An aromatic side chain, a phenylalanine on one of the target's helices, marks this binding site, which spreads over neighbouring strands and loops. The target is a bacterial archease domain-containing protein, and the binder is a 68-residue minibinder.

Target sequence: MRENCAQDNPAGGGEAGAPGRWEHFEHRADIGVRGLAASMTGAFEQAAMAMTAVITDPALVEARGRIDLHCQAPDDEILLADWLNALIFEMATRRMLFSRFEVHIDNHILDAAAWGEPVNETRHQPAVEVKGATFTELKVGQDSGGMWFAQCVVDV

Starting binder: MSEEQKEAVALLQQLIDNKQEQIDGVKEKAAKEDPVKLGANLEAYGEHLGRLAYEKSEFEKLKAEVEQ

Computed backbone of the complex, before any changes:
């Protein structure tokens, strides 16, 4: 379904620097998140955008409050899962949603900033709670054109 | 407990269960890893599992606080 990818991300290309996009894919009762970009860090940022989009329209989440995150993993794929799960932990414990991300990765160590705001039930109308990023369909790599992608299934 | 408290406890339990699934998945991946590669990455696996255990523990503490 090519159009879903384009529709999911046609307006998103303006942000924080490098153009990237995100998309969802179906997986049984859960949902897959995928970030795509010219760099691996951009794909990680877009995977996080895809995850927010499972919960609410990211355009409704104001990027006002900043948090910092640090993750370390034995490979890029576990690092992606840890990145998304670190965000899930912060969303749950802070009662926040995030809509802007800056990721830096060096030798499987990730340092990042995320911006967002406290959940507003009326304005955000969250569709689901994301409970964990899983190892299902967990993949980080480049396509034949050199575009980076980062994806996995998240439990809802 | 109020209905809001019951909903929070149920969500926290799901988060705890998902954290345990993450721990189990990392352990399973390590068990299938080539031993030379596992040894080279042992610190990273340890840091990752340590973080997961910490996060699970934080969810458990929050759940206990809501249940008081």
């Amino acid at each position: 379904m090519r159009e879903n990818c384009a529709q999911d991300n046609p307006a998103g290309g303006g942000e924080a620097g490098a153009p990237g996009r995100w998309e969802h894919f179906e997986h049984r009762a859960d949902i897959g998140v995928r970030g795509l970009a010219a760099s691996m860090t951009g794909a990680f940022e877009q995977a996080a955008m895809a995850m927010t989009a499972v919960i609410t329209d990211p355009a409704l989440v104001e990027a006002r409050g900043r948090i910092d995150l640090h993750c370390q993993a034995p490979d890029d794929e576990i690092l992606l899962a840890d990145w998304l799960n670190a965000l899930i932990f912060e969303m749950a414990t802070r009662r926040m949603l995030f809509s802007r991300f800056e990721v830096h990765i060096d030798n499987h160590i990730l340092d990042a900033a995320a911006w967002g705001e406290p959940v507003n039930e009326t304005r955000h109308q969250p569709a689901v709670e994301v409970k964990g990023a899983t190892f299902t369909e967990l993949k980080v790599g480049q396509d034949s054109g050199g575009m980076w992608f980062a994806q996995c299934v998240v439990d809802v | 407990m109020s209905e809001e408290q019951k909903e929070a406890v149920a969500l926290l339990q799901q988060l705890i269960d998902n954290k345990q699934e993450q721990i189990d998945g990392v352990k399973e991946k390590a068990a299938k890893e080539d031993p030379v590669k596992l040894g080279a990455n042992l610190e990273a696996y340890g840091e990752h599992l340590g973080r997961l255990a910490y996060e699970k523990s934080e969810f458990e503490k929050l759940k206990a606080e809501v249940e008081q």

Every structure here is predicted, and every verdict on binding is computed from those models, not measured. At the start, the binder's first helix runs past target K131, N85 and F135. Its second helix stretches from target Q72 and P74, past D82, to that phenylalanine, F89. Mutations always refer to the binder, and each variant is compared with the running best, initially the starting design.

We begin with L11T/Q14Y on the first helix, where L11 lies against target E129 and K131, and Q14 also touches K131. Predicted affinity decreases sharply, and neither mutation is kept. Y14 still meets K131, but T11 only grazes E129. Threonine may be too short to cover this patch, although the tyrosine could share the blame.

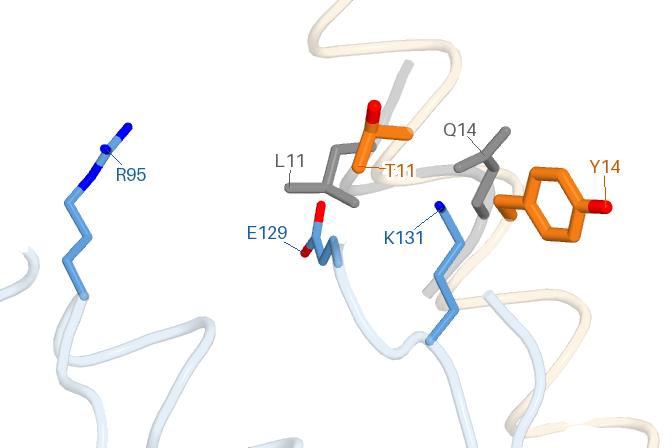
L11T/Q14Y near target R95, E129 and K131, with old side chains in gray, new ones in orange and target residues in blue. Each close-up shows one of several predicted models, with close polar atoms joined by dashes; the text goes by what most predictions agree on, which may be fewer bonds.

E47M/L62R alters the second helix, where E47 rests against target Q72 and L62 just reaches target T93. The pair is predicted to be damaging and is dropped. M47 keeps the Q72 contact, while R62 moves up against T93 and hydrogen-bonds to its backbone. The contacts do not explain the decline, and they show that a new hydrogen bond is no guarantee of improvement.

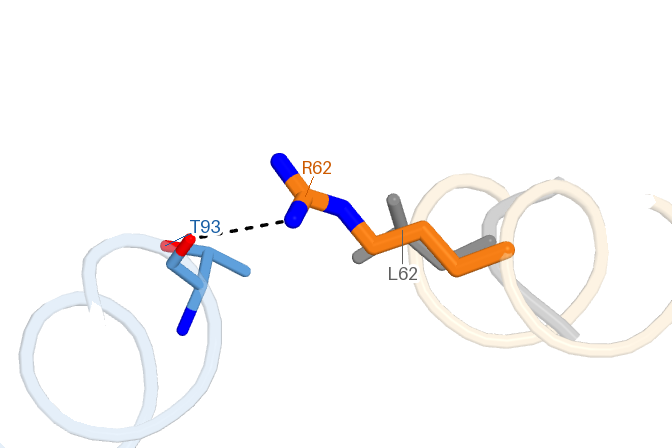
L62R beside target T93.

In K29S/Y45V, both side chains become smaller. Binder K29 forms a salt bridge with target D75 and leans on I78, while binder Y45 contacts target P74. Predicted affinity decreases steeply, so the starting design stays. The variant cannot be placed on the target with confidence, leaving no new contacts to interpret. Removing a charge pair and an aromatic contact together plausibly undermines this end of the interface.

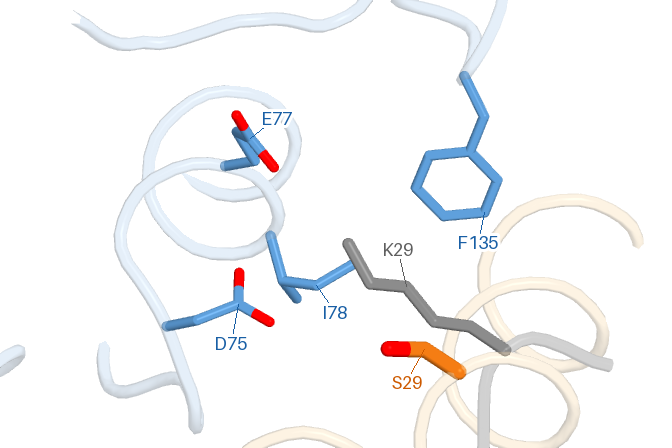
K29S with target D75, E77, I78 and F135.

Next comes V26T/A44W. Binder V26 touches target F135, and A44 sits against target A73 and P74. Predicted affinity increases, and this variant becomes the running best. W44 spreads across target Q72, A73, P74 and I78 and hydrogen-bonds to the Q72 backbone, whereas T26 has no stable partner. Other contacts disappear: binder K29 with D75, Y45 with P74, and H48 with I78. The large indole ring probably buries enough surface to compensate, but its effect is not separated from that of T26.

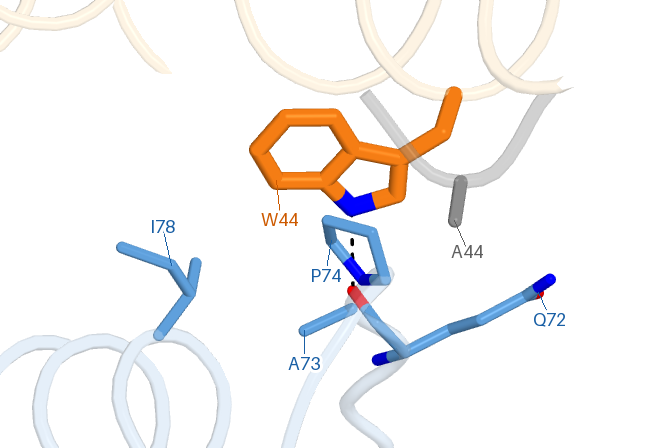
A44W among target Q72, A73, P74 and I78.

K19R/Q22R places two arginines on the first helix. In the running best, K19 brushes target N85 and Q22 hydrogen-bonds to it. The change is predicted to be severely damaging and is not retained. R19 bonds to the backbone of target K131 and R22 keeps a bond to N85, but binder K29 loses touch with target I78. The local contacts look reasonable, so the trouble may lie in how the whole binder sits.

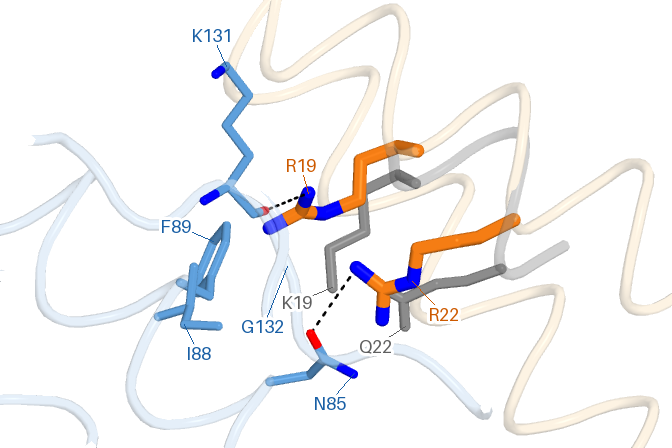
K19R/Q22R near target N85, I88, F89, K131 and G132.

K19R/H48S changes one residue on each helix: K19, lightly touching target N85, and H48, now only skimming target D82. Here predicted affinity decreases by a wide margin, and the running best stands. R19 again finds the K131 backbone and binder Y54 gains contact with target F89, but S48 engages nothing consistently. With bulky W44 one helical turn away, a short serine may be held too far from the target.

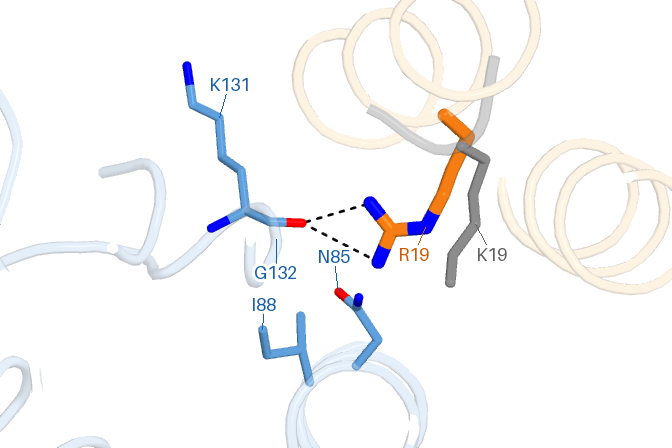
K19R with target N85, I88, K131 and G132.

In N18H/K29R, the old N18 lies against target K131 and K29 against target I78. The result is a decrease in predicted affinity, and both mutations are set aside. H18 adds contact with target G132 and a hydrogen bond to the A133 backbone, while R29 restores the salt bridge to D75. These apparent gains leave the outcome unexplained.

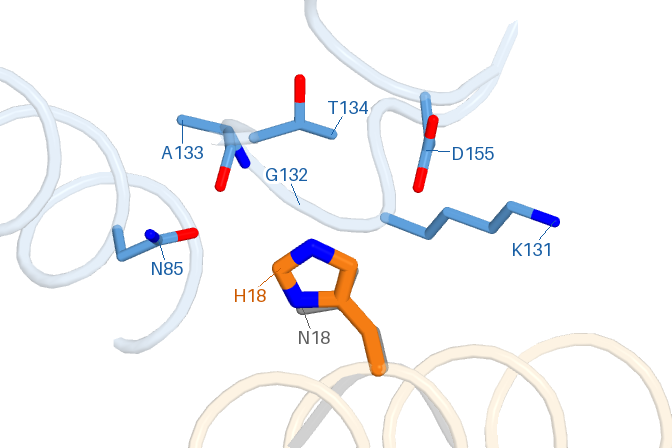
N18H near target N85, K131, G132, A133, T134 and D155.

K19R/Q22R/W44A combines the two arginines with a return to alanine at 44. Beforehand, K19 grazes target N85, Q22 hydrogen-bonds to it, and W44 covers target Q72, A73, P74 and I78. This combination is predicted to be advantageous, giving a running best that carries K19R/Q22R/V26T relative to the start.

R19 now bonds to the backbones of target N85 and K131. R22 bonds to the A133 backbone and lies along T134 and F135. Binder N18 gains G132 and the A133 backbone, while A44 touches A73 and P74, and binder Y45 regains P74. Only position 44 distinguishes this design from the earlier K19R/Q22R variant, so alanine suits the arginine pair much better than tryptophan does. The indole probably kept the binder from settling where these long hydrogen-bond donors could best reach the target backbone.

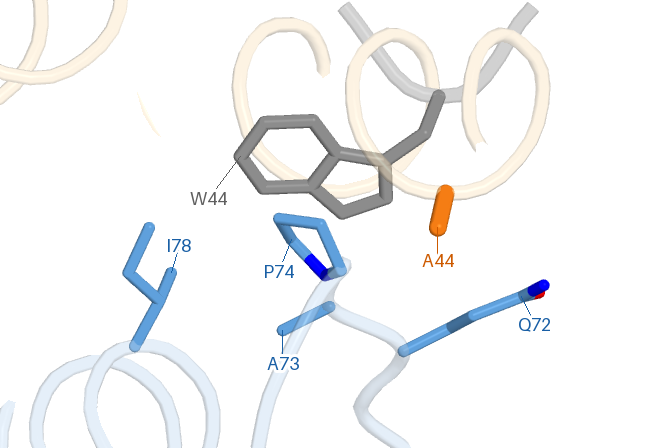
W44A beside target Q72, A73, P74 and I78.

Y54E/F59Y changes two aromatics. Both touch target F89, and F59 also reaches A92. The pair is predicted to be tolerated, with no clear gain, and is not adopted. E54 has no lasting contact, Y59 only brushes F89, and the binder shifts. Binder L11 leaves target E129 and K131, but L15 meets F89, N18 bonds to N85, and R22 forms a salt bridge with D82. The new arrangement seems to offset what is lost.

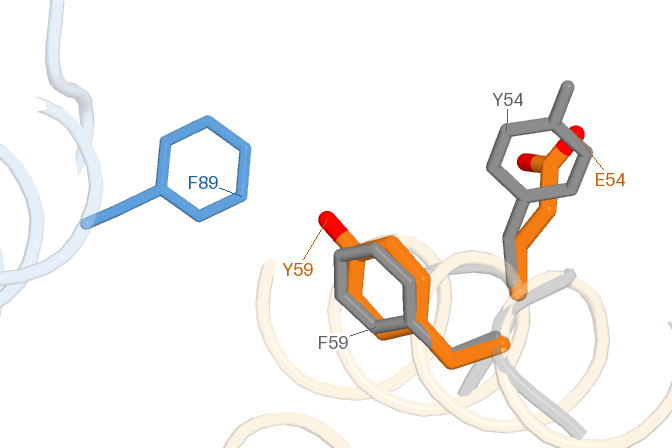
Y54E/F59Y around target F89, with the old binder superposed on the new pose.

N41F/Y54V replaces N41, which touches target P74, and Y54, which touches target F89. A large decrease in predicted affinity follows, leaving the running best unchanged. Neither new side chain finds a steady partner. The binder moves, gaining the salt bridge from R22 to target D82 but losing the L11 contacts and a hydrogen bond from Q14 to target K131. Since Y54 could be replaced in the preceding variant, suspicion falls on the bulky F41, though valine's poor fit to helices could also matter.

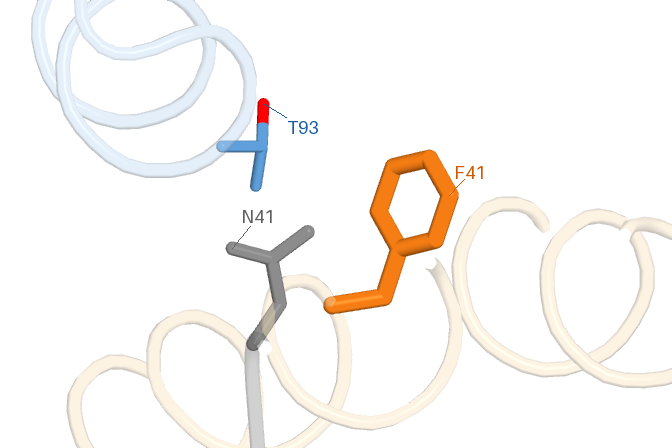
N41F with target T93, the old binder being superposed on the new pose.

The single mutation F59A removes the ring that rests on target F89 and A92. It is predicted to be damaging, so F59 stays. A59 makes no persistent contact, and the binder again slides, separating L11 from target E129 and K131. New bonds from binder N18 to N85 and R22 to D82 do not make up the loss. The ring likely helps fix the binder's position by covering this hydrophobic patch.

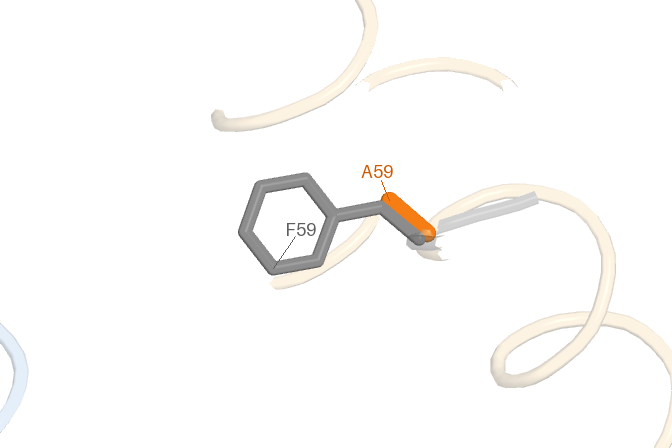
F59A, with the old binder superposed on the new pose and no target residue near enough to draw.

H48S is now tested alone. In this background, H48 contacts target I78 and D82 and hydrogen-bonds to the latter. Predicted affinity increases, and S48 joins the running best. Serine keeps the D82 bond, touches A73 and makes a backbone-to-backbone hydrogen bond with Q72. Binder N18 also gains a bond to target N85, and R51 reaches A86. A small polar residue apparently lets the helix approach more closely. The earlier S48 variant had W44 and Q22, so the benefit seems to depend on the surrounding residues.

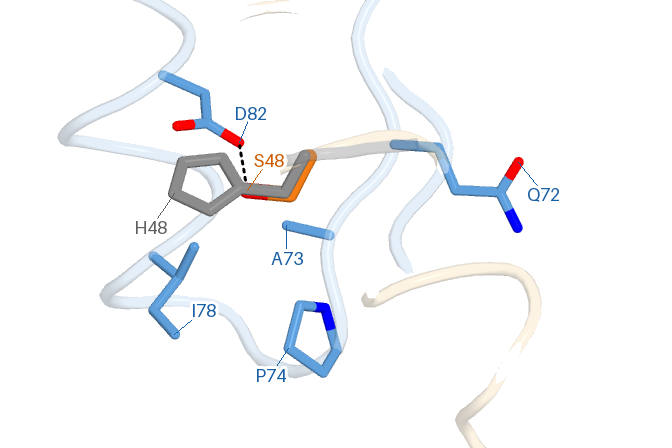
H48S among target Q72, A73, P74, I78 and D82.

Consider Q14W/E21Q/A64E. Binder Q14 touches target K131, E21 sits near the like-charged target D155, and A64 has no regular target contact. Predicted affinity decreases greatly, and the variant is discarded. W14 reaches target I88 and A92 and bonds to the K131 backbone, Q21 hardly meets D155, and E64 stays clear of the target. The binder shifts, pulling L11 and L15 off K131. The tryptophan may pry the first helix out of place, outweighing any relief of charge repulsion, but the three effects cannot be separated.

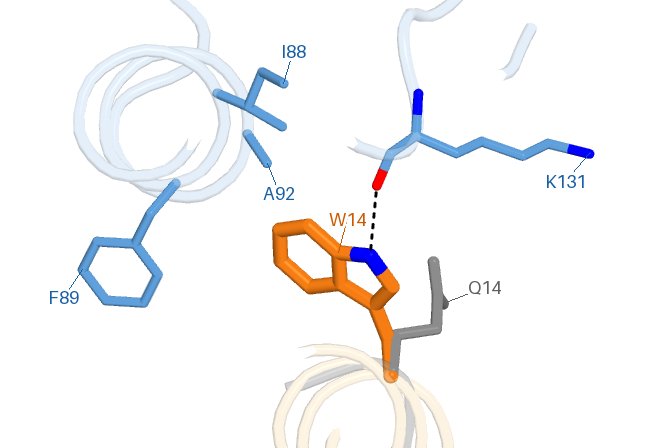
Q14W near target I88, F89, A92 and K131, with the old binder superposed on the new pose.

R51H/E55Y changes the middle of the second helix. R51 hydrogen-bonds to the backbone of target H70 and lies against C71 and A86, while E55 touches target F89. The pair is predicted to be highly damaging and is not carried forward. No reliable binding position emerges. Histidine probably cannot match the reach of arginine, and tyrosine may crowd F89; either could be responsible.

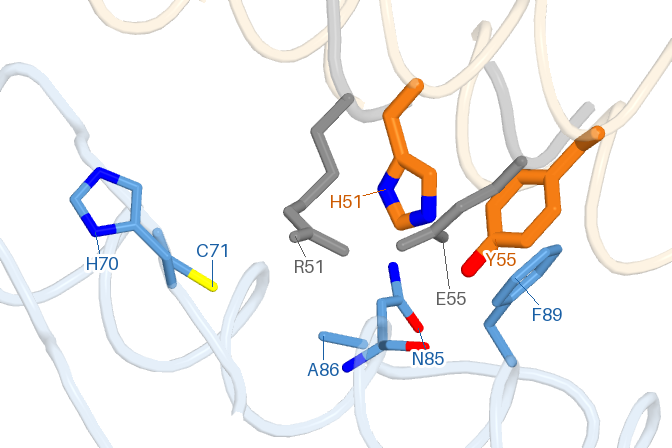
R51H/E55Y superposed on the earlier pose, near target H70, C71, N85, A86 and F89.

E58S shortens another side chain bordering target F89. Predicted affinity is essentially unchanged, and the running best keeps E58. Serine still touches the ring, which suggests that neither the charge nor the length of glutamate matters much here.

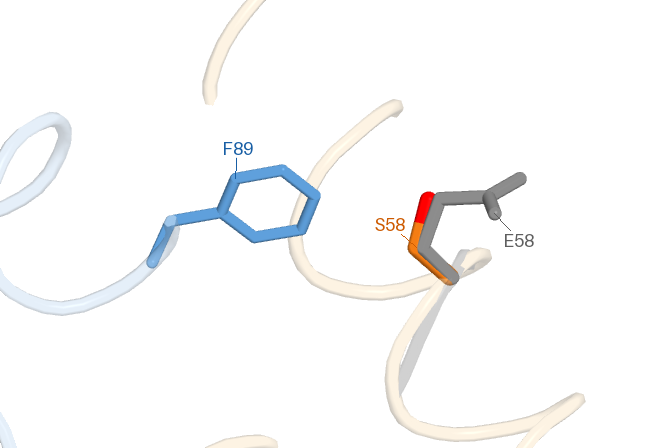
E58S beside target F89.

In L15A/E47I, the old L15 contacts target K131 and E47 contacts target Q72. The mutations are predicted to be tolerated but bring no advance, and they are not kept. A15 only skims K131, while I47 remains against Q72. Binder N18 loses its contact with K131, and S48 its backbone bond to Q72. These contacts appear dispensable, unless the isoleucine compensates for them.

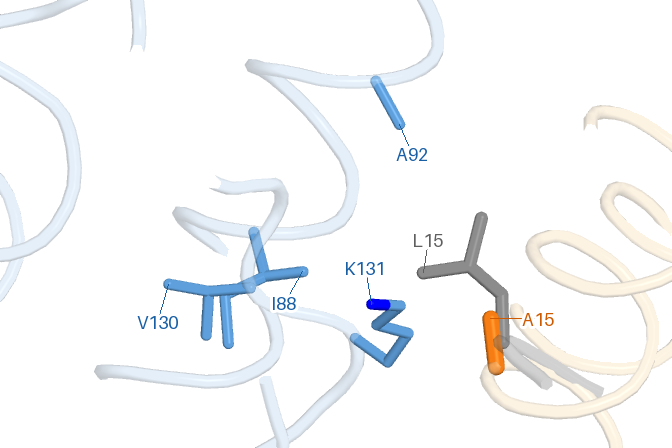
L15A near target I88, A92, V130 and K131.

The best design overall is therefore K19R/Q22R/V26T/H48S. Its modelled interface is confident, and its predicted affinity is far above that of the start. T26 is inherited without ever being tested alone.

Final binder: MSEEQKEAVALLQQLIDNRQERIDGTKEKAAKEDPVKLGANLEAYGESLGRLAYEKSEFEKLKAEVEQ

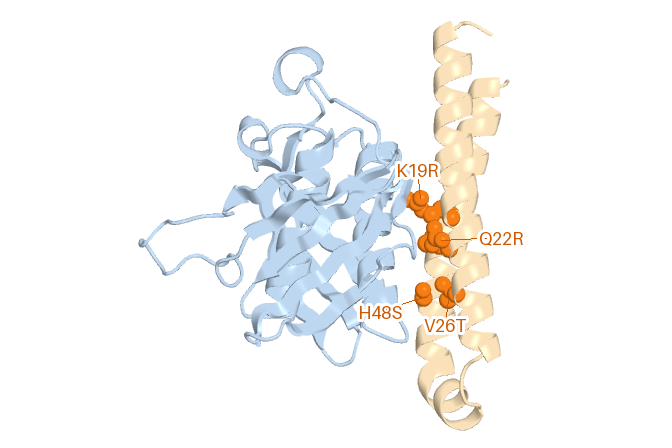
The final complex, with the target in pale blue, the binder in pale orange and side chains that differ from the start as orange spheres.

For this target, the predictions favor hydrogen-bond donors on the binder's first helix: N18, R19 and R22, which together engage the backbone at target N85, K131 and A133. With those arginines, they favor small residues facing target Q72 through P74, namely alanine at 44 and serine at 48, whose hydroxyl suits target D82. They also favor an aromatic ring at binder 59 for target F89 and A92.

Evidence from paired mutations, which is less direct, supports keeping hydrophobic L11 by target E129 and K131, positive K29 by D75, aromatic Y45 by P74, and the long R51 reaching the H70 backbone. Binder position 58 looks permissive, as do 15, 47 and 54 in some combinations. The predictions argue against tryptophan at 44 alongside the arginines and against alanine at 59. They also suggest caution with large aromatics at 14, 41 and 55, each seen only in variants with much weaker predicted binding.